Changing a minibinder against a DUF3575 domain-containing protein

The target is a DUF3575 domain-containing protein from Flavobacterium.

Target sequence: MKKIILGLLLLPFISIAQNEESKEYKGEIKSNLFDLVVGKSFNVGYEHFLKGNQSVQFDVTLFDTYSYLDASELEKNGLIGLQASYNIYFSKSKKQHGFVFSPYLKYRLGKQEVVDYYNYDYNSNSYTQLTREYDLSGLEAGFGIGHKWLFNDKISLTLGSQIARNFSNSKEISDNYSDINFKAHVTLGFRL

Starting binder sequence: EEEELKSKFESALKKVDDSDDDDDDLIMPAIVLFVVSFFVDPNLFVSFFFKLVRVFLRRSRRRQ

Structure prediction before any mutation:
Amino acid sequence: MKKIILGLLLLPFISIAQNEESKEYKGEIKSNLFDLVVGKSFNVGYEHFLKGNQSVQFDVTLFDTYSYLDASELEKNGLIGLQASYNIYFSKSKKQHGFVFSPYLKYRLGKQEVVDYYNYDYNSNSYTQLTREYDLSGLEAGFGIGHKWLFNDKISLTLGSQIARNFSNSKEISDNYSDINFKAHVTLGFRL
Amino acid sequence: EEEELKSKFESALKKVDDSDDDDDDLIMPAIVLFVVSFFVDPNLFVSFFFKLVRVFLRRSRRRQ
Repeated sequence: MKKIILGLLLLPFISIAQNEESKEYKGEIKSNLFDLVVGKSFNVGYEHFLKGNQSVQFDVTLFDTYSYLDASELEKNGLIGLQASYNIYFSKSKKQHGFVFSPYLKYRLGKQEVVDYYNYDYNSNSYTQLTREYDLSGLEAGFGIGHKWLFNDKISLTLGSQIARNFSNSKEISDNYSDINFKAHVTLGFRL
Repeated sequence: EEEELKSKFESALKKVDDSDDDDDDLIMPAIVLFVVSFFVDPNLFVSFFFKLVRVFLRRSRRRQ
């Protein structure tokens, strides 16, 4: 299973590397700043431009969140996100900007320690914190929508969101986390 | 019902694959059906996902 999933994630990139052609720029390095503010996560991605107003994109997110829908008080965050996206743009300029529809696959690796419960300790007249560790490793598939503005043909700003369904969640994750993952994007990009 | 959605998607996607035109009106029906599959059946959605990506990659390579 895991080897097949990794193979599926790699296949588009091998094919795309052979189909490299862009009019002015070949790609875009980017970061989702909403992850930083909302999730205290560090995201970086690279988008490789394809003919036909399309692109493929690869993102790494450190200290990731499972979903913005699952607001939890975290004690520790060891979650890493690896995302592959296929971007389909709808603009007459054919410069990979404007409205975008982005099917994506994401693999999560790691664990989070979540504050589960506070208990009052009568001996110390204080609250004690109970935590629970969740292994959030798994695969999700979904799509994003957004709008990308381009400045001086070099700098981009994208506002958008994405949703996904989970395919490899354990029962404990399914019992305690949403069936659908949601994130928002405020992404700055720099074309290369 | 699933069979009907699958048939409609494959028909819409075939029209996109058979066309070298970047007409948004041609592409959007396939995308809408793809989105509908997300809410109807996750396994069907995964199948549609790979079919959609394959067609768009094939079209992009034909434009070299």

All structures and binding effects here are computed estimates that would take experiments to confirm.

The first variant makes two binder changes, D24Y and N43Y. Asp24 rests against the target's Phe90, while Asn43 has no steady partner. Is the pair favourable or unfavourable for binding?

Prediction: Favourable, and both changes carry forward. Tyr24 still meets Phe90, and Tyr43 makes no steady contact. An aromatic ring may suit Phe90 better than a carboxylate, though either change could be responsible.

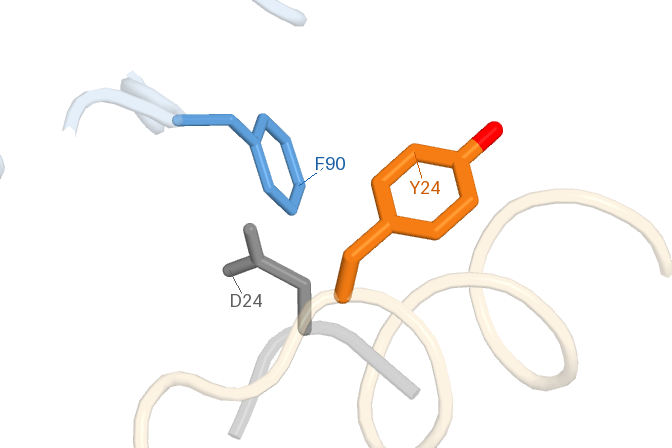
D24Y beside target Phe90, with the old side chain gray, the new one orange and the target blue. Each close-up shows one of several predicted models, with close polar atoms joined by dashes; the text goes by what most predictions agree on, which may be fewer bonds.

Binder Ile31 touches target Phe90 and Phe101, and binder Val35 touches target Phe101 and Phe143. Do I31W and V35F leave binding intact?

Prediction: No, they impair it severely. The binder has no reliable placement, perhaps because large rings crowd a space that fits smaller, branched side chains.

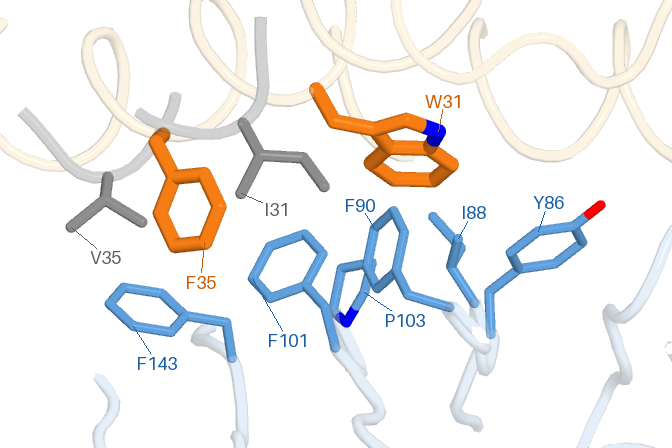
I31W and V35F with target Phe90, Phe101 and Phe143.

P42Q and F49P alter the binder's third helix, where Pro42 meets target Arg165 and Phe167, and Phe49 covers target Pro103, Tyr104 and Leu105. Is this variant stronger or weaker than the best design so far?

Prediction: Much weaker, with no convincing bound arrangement. Proline at 49 removes a ring and probably disrupts the helix, although P42Q may also contribute.

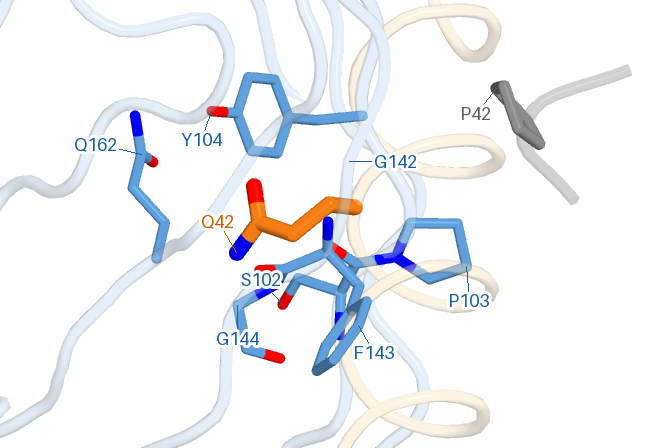
P42Q laid onto the earlier design's pose, with target Pro103, Tyr104 and Phe143.

Binder Asp22 forms a salt bridge with target Lys94, and binder Arg63 lies against target Gly52. What affinity change is expected from D22N with R63V?

Prediction: None to speak of, and neither is kept. Asn22 hydrogen-bonds to the target backbone at Gly52, Asn53 and Tyr89, while Val63 touches target Lys51. These contacts may offset the lost salt bridge.

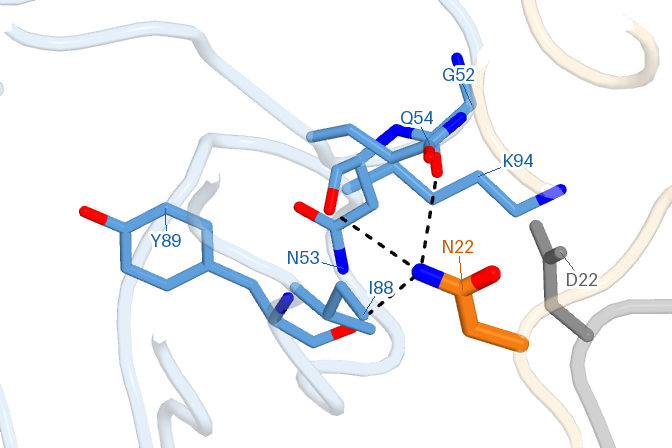
D22N with target Gly52, Asn53, Tyr89 and Lys94.

F38Y, F45T and F49M replace binder rings along the target's strands. Phe38 covers target Phe143 and Ile163 through Arg165, Phe45 covers Ala141 through Phe143, and Phe49 covers Pro103 through Leu105. Is the combination favourable or unfavourable?

Prediction: Strongly unfavourable. Tyr38 and Met49 keep their partners, and Tyr38 adds a hydrogen bond to the backbone of target Ala164. Thr45, however, loses steady contact, and binder Phe56 loses its backbone hydrogen bond to target Tyr86. Threonine is plausibly too short to replace the ring.

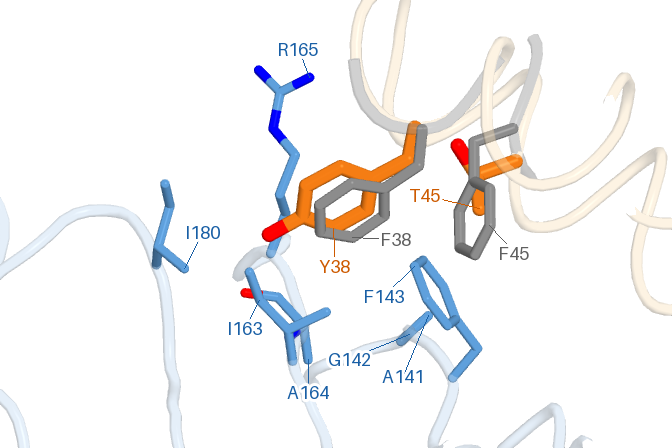
F38Y and F45T with target Ala141, Phe143, Ala164 and Arg165.

Next come D22E, I27R and L52Y. In the binder, Asp22 pairs with target Lys94, Ile27 sits on target Phe90, and Leu52 only grazes target Phe101 and Pro103. Does binding stay intact?

Prediction: No, it suffers badly, and no dependable complex emerges. Putting arginine's charge against Phe90 is one possible cause.

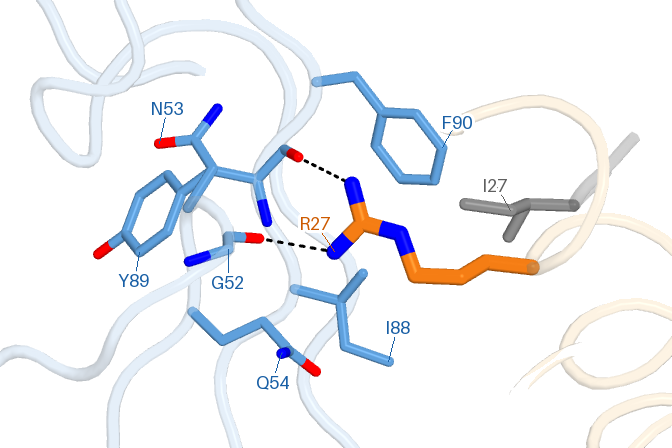
I27R with target Ile88, Tyr89 and Phe90.

Binder Phe34 nestles among target Phe101, Pro103 and Phe143, binder Phe49 spans target Pro103 through Leu105, and binder Val53 meets target Tyr86. Do F34L, F49A and V53E make a stronger or weaker binder than the best design so far?

Prediction: Far weaker. Leu34 keeps only Phe101 and Ala49 scarcely reaches Pro103, while Glu53 stays on Tyr86. Lost hydrophobic coverage is a likely reason, and the new charge may add to the cost.

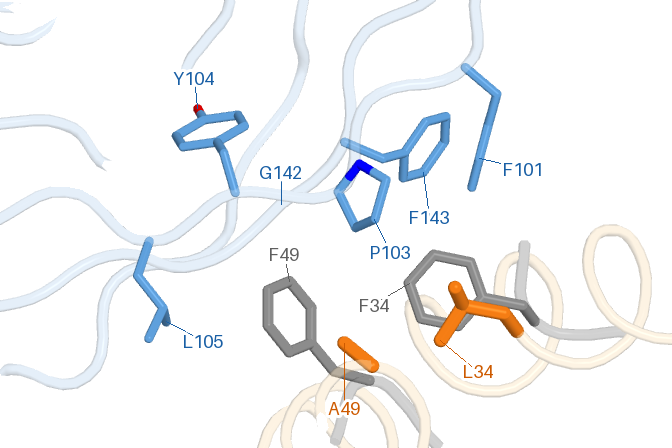
F34L and F49A with target Phe101, Pro103, Leu105 and Phe143.

F34Y adds a hydroxyl to the ring among target Phe101, Pro103 and Phe143, while F56Q replaces the ring against target Gln54, Tyr86 and Ile88. How should affinity change?

Prediction: It decreases. Tyr34 keeps its partners and hydrogen-bonds to the backbone of target Gly142. Gln56 stays on Tyr86 and hydrogen-bonds to Gln54 but loses Ile88. The polar gains apparently do not repay the lost packing.

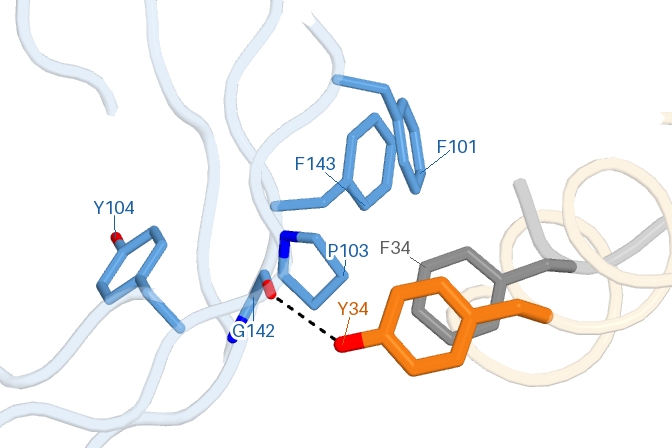
F34Y with target Phe101, Pro103, Gly142 and Phe143.

Binder Phe45 lies over target Ala141, Gly142 and Phe143, and binder Leu57 touches target Tyr86. Are F45P and L57M favourable or unfavourable together?

Prediction: Very unfavourable. Met57 holds on to Tyr86 and adds a backbone hydrogen bond, but Pro45 merely brushes Ala141. Glycine has no side chain, so covering the strand around Gly142 probably takes a large binder residue.

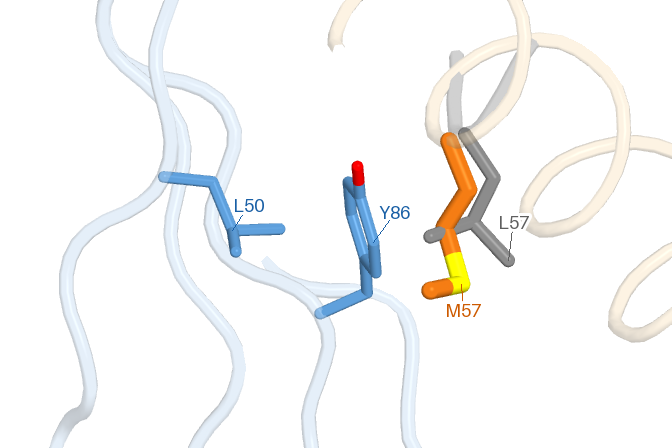
L57M with target Leu50 and Tyr86.

Binder Ile27 leans on target Phe90, and binder Ser60 hydrogen-bonds to the backbone of target Lys51. Does binding survive I27P and S60Y intact?

Prediction: No, it is greatly impaired, and the binder's position becomes uncertain. Proline may disturb the second helix, and tyrosine may be too long to reproduce serine's bond.

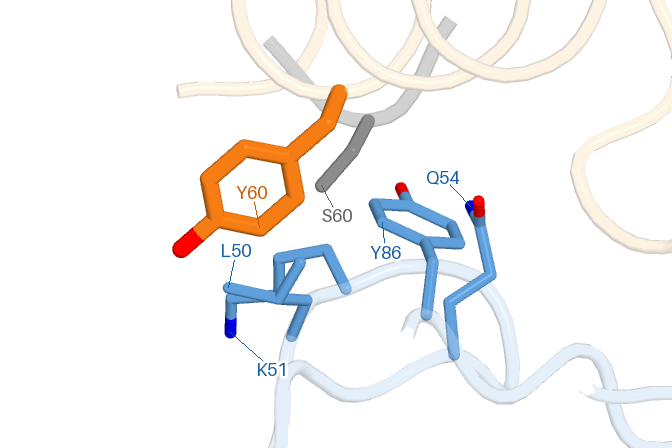
S60Y laid onto the earlier design's pose, with target Leu50, Lys51, Gln54 and Tyr86.

F34E, F38M and F50E remove binder rings. Phe34 and Phe38 share target Phe143, among other partners, and Phe50 touches target Leu105. Is this variant stronger or weaker than the best design so far?

Prediction: Much weaker, without a trustworthy pose. Glutamates are costly to strip of water and probably suit this greasy surface poorly.

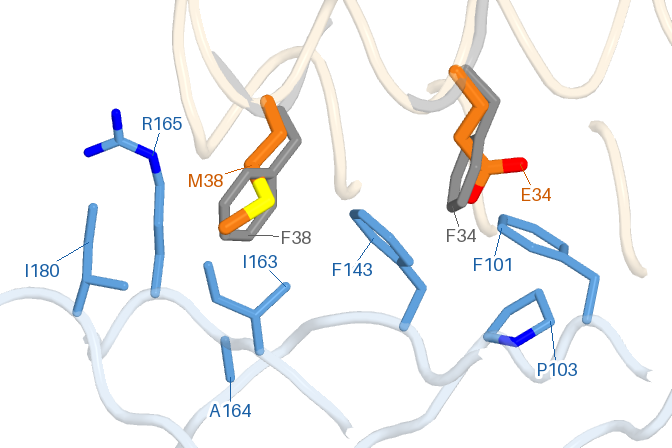
F38M and F34E laid onto the earlier design's pose, with target Phe101, Phe143 and Ile163.

In the binder, Val36 has no steady partner, Val46 touches target Phe167, and Arg63 rests on target Gly52. What affinity change is expected from V36R, V46L and R63Q?

Prediction: An increase, making this the best design so far, and all three changes carry forward. Leu46 stays on Phe167, Gln63 hydrogen-bonds to the Gly52 backbone, and Arg36 makes no steady contact. Leucine's longer reach or the new bond could explain the gain, but neither is tested alone.

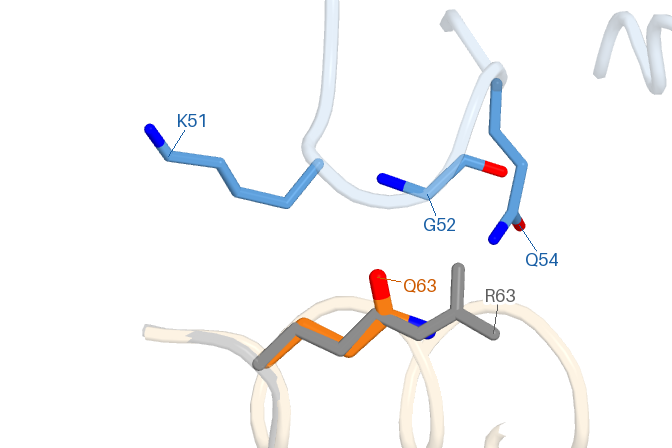
R63Q with target Lys51, Gly52 and Gln54.

Now consider S11E, F49H and F56Q. In the binder, Ser11 has no steady partner, Phe49 covers target Pro103 through Leu105, and Phe56 meets target Gln54, Tyr86 and Ile88. Is this set favourable or unfavourable?

Prediction: Unfavourable. Glu11 remains unengaged, while His49 keeps its partners and hydrogen-bonds to the target backbone at Tyr104 and Gly142. Gln56 again bonds to Gln54 and gives up Ile88, which may be the costly part.

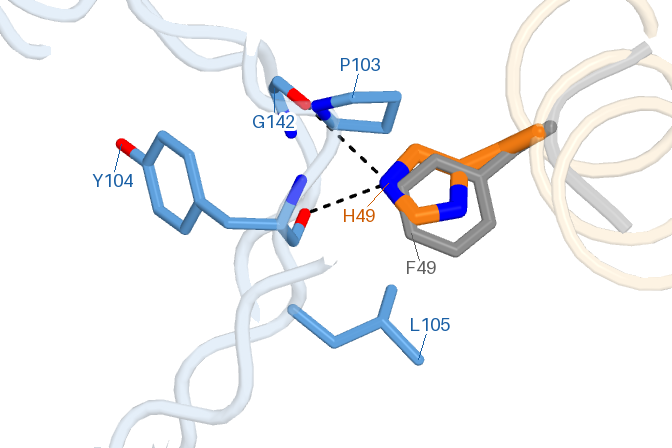
F49H with target Pro103, Tyr104, Leu105 and Gly142.

D22E, S60W and Q64E face the target's loops. Binder Asp22 pairs with target Lys94, Ser60 bonds to the backbone of target Lys51, and Gln64 just skims that lysine. Is binding left intact?

Prediction: No, it drops sharply. Glu22 keeps the salt bridge, Glu64 has no steady contact, and Trp60 trades the hydrogen bond for contact with target Leu50. Binder Val53 loses target Tyr86 and binder Gln63 loses its bond to target Gly52, suggesting that tryptophan's bulk displaces the end of the helix.

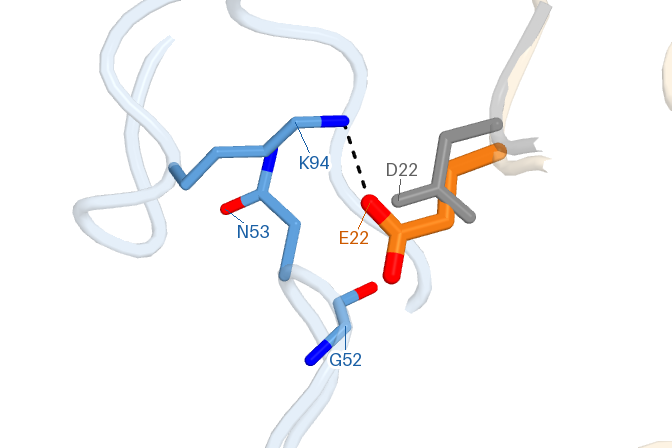
D22E with target Gly52, Asn53 and Lys94.

F34Y and F49H now come together. Binder Phe34 touches target Phe101, Pro103 and Phe143, and binder Phe49 touches target Pro103 through Leu105. Is the result stronger or weaker than the best design so far?

Prediction: Neither; it is about on par and is not kept. Tyr34 and His49 bond to the target backbone at Gly142 and Tyr104 respectively, perhaps balancing reduced packing and the hydrogen bonds lost by binder Ser60 and Gln63. This tolerance casts suspicion on F56Q in the earlier variants, though it is never isolated.

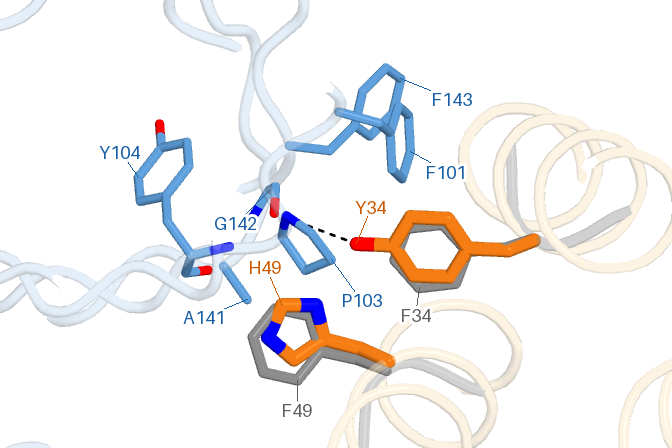
F49H and F34Y with target Phe101, Tyr104, Gly142 and Phe143, the old binder laid onto the new pose.

The best design overall carries D24Y, V36R, N43Y, V46L and R63Q and is predicted to bind better than the start. In its confidently modelled interface, binder Tyr43 joins Leu46 on target Phe167, while binder Tyr24 is no longer a steady contact.

Final binder sequence: EEEELKSKFESALKKVDDSDDDDYDLIMPAIVLFVRSFFVDPYLFLSFFFKLVRVFLRRSRRQQ

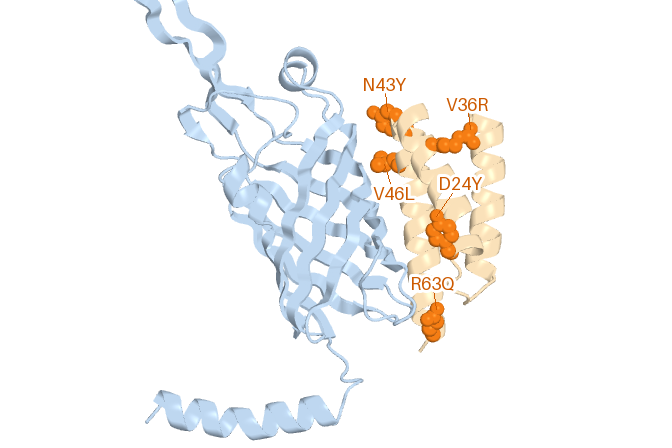
The final complex, with the target pale blue, the binder pale orange and the changed side chains as orange spheres.

For this target, the predictions favour broad hydrophobic coverage of the strands. Binder rings at 34, 38, 45 and 49 carry the centre, around target Pro103 and Phe143, while binder Phe56 covers target Tyr86 and Ile88. Tyrosine at 34 with histidine at 49 appears tolerable. Aliphatic side chains at binder positions 27, 31, 35, 46 and 53 fit against the target's own rings. At the loops, the favoured design has Asp22 paired with target Lys94, and Ser60 and Gln63 bonded to the target backbone, though Asn22 with Val63 does about as well as Asp22 with Arg63.

Because the changes come in groups, the warnings are inferences. The predictions favour avoiding small or charged replacements for the central rings, glutamine at 56, extra bulk at 31, 35 and 60, and new prolines in the contacting helices.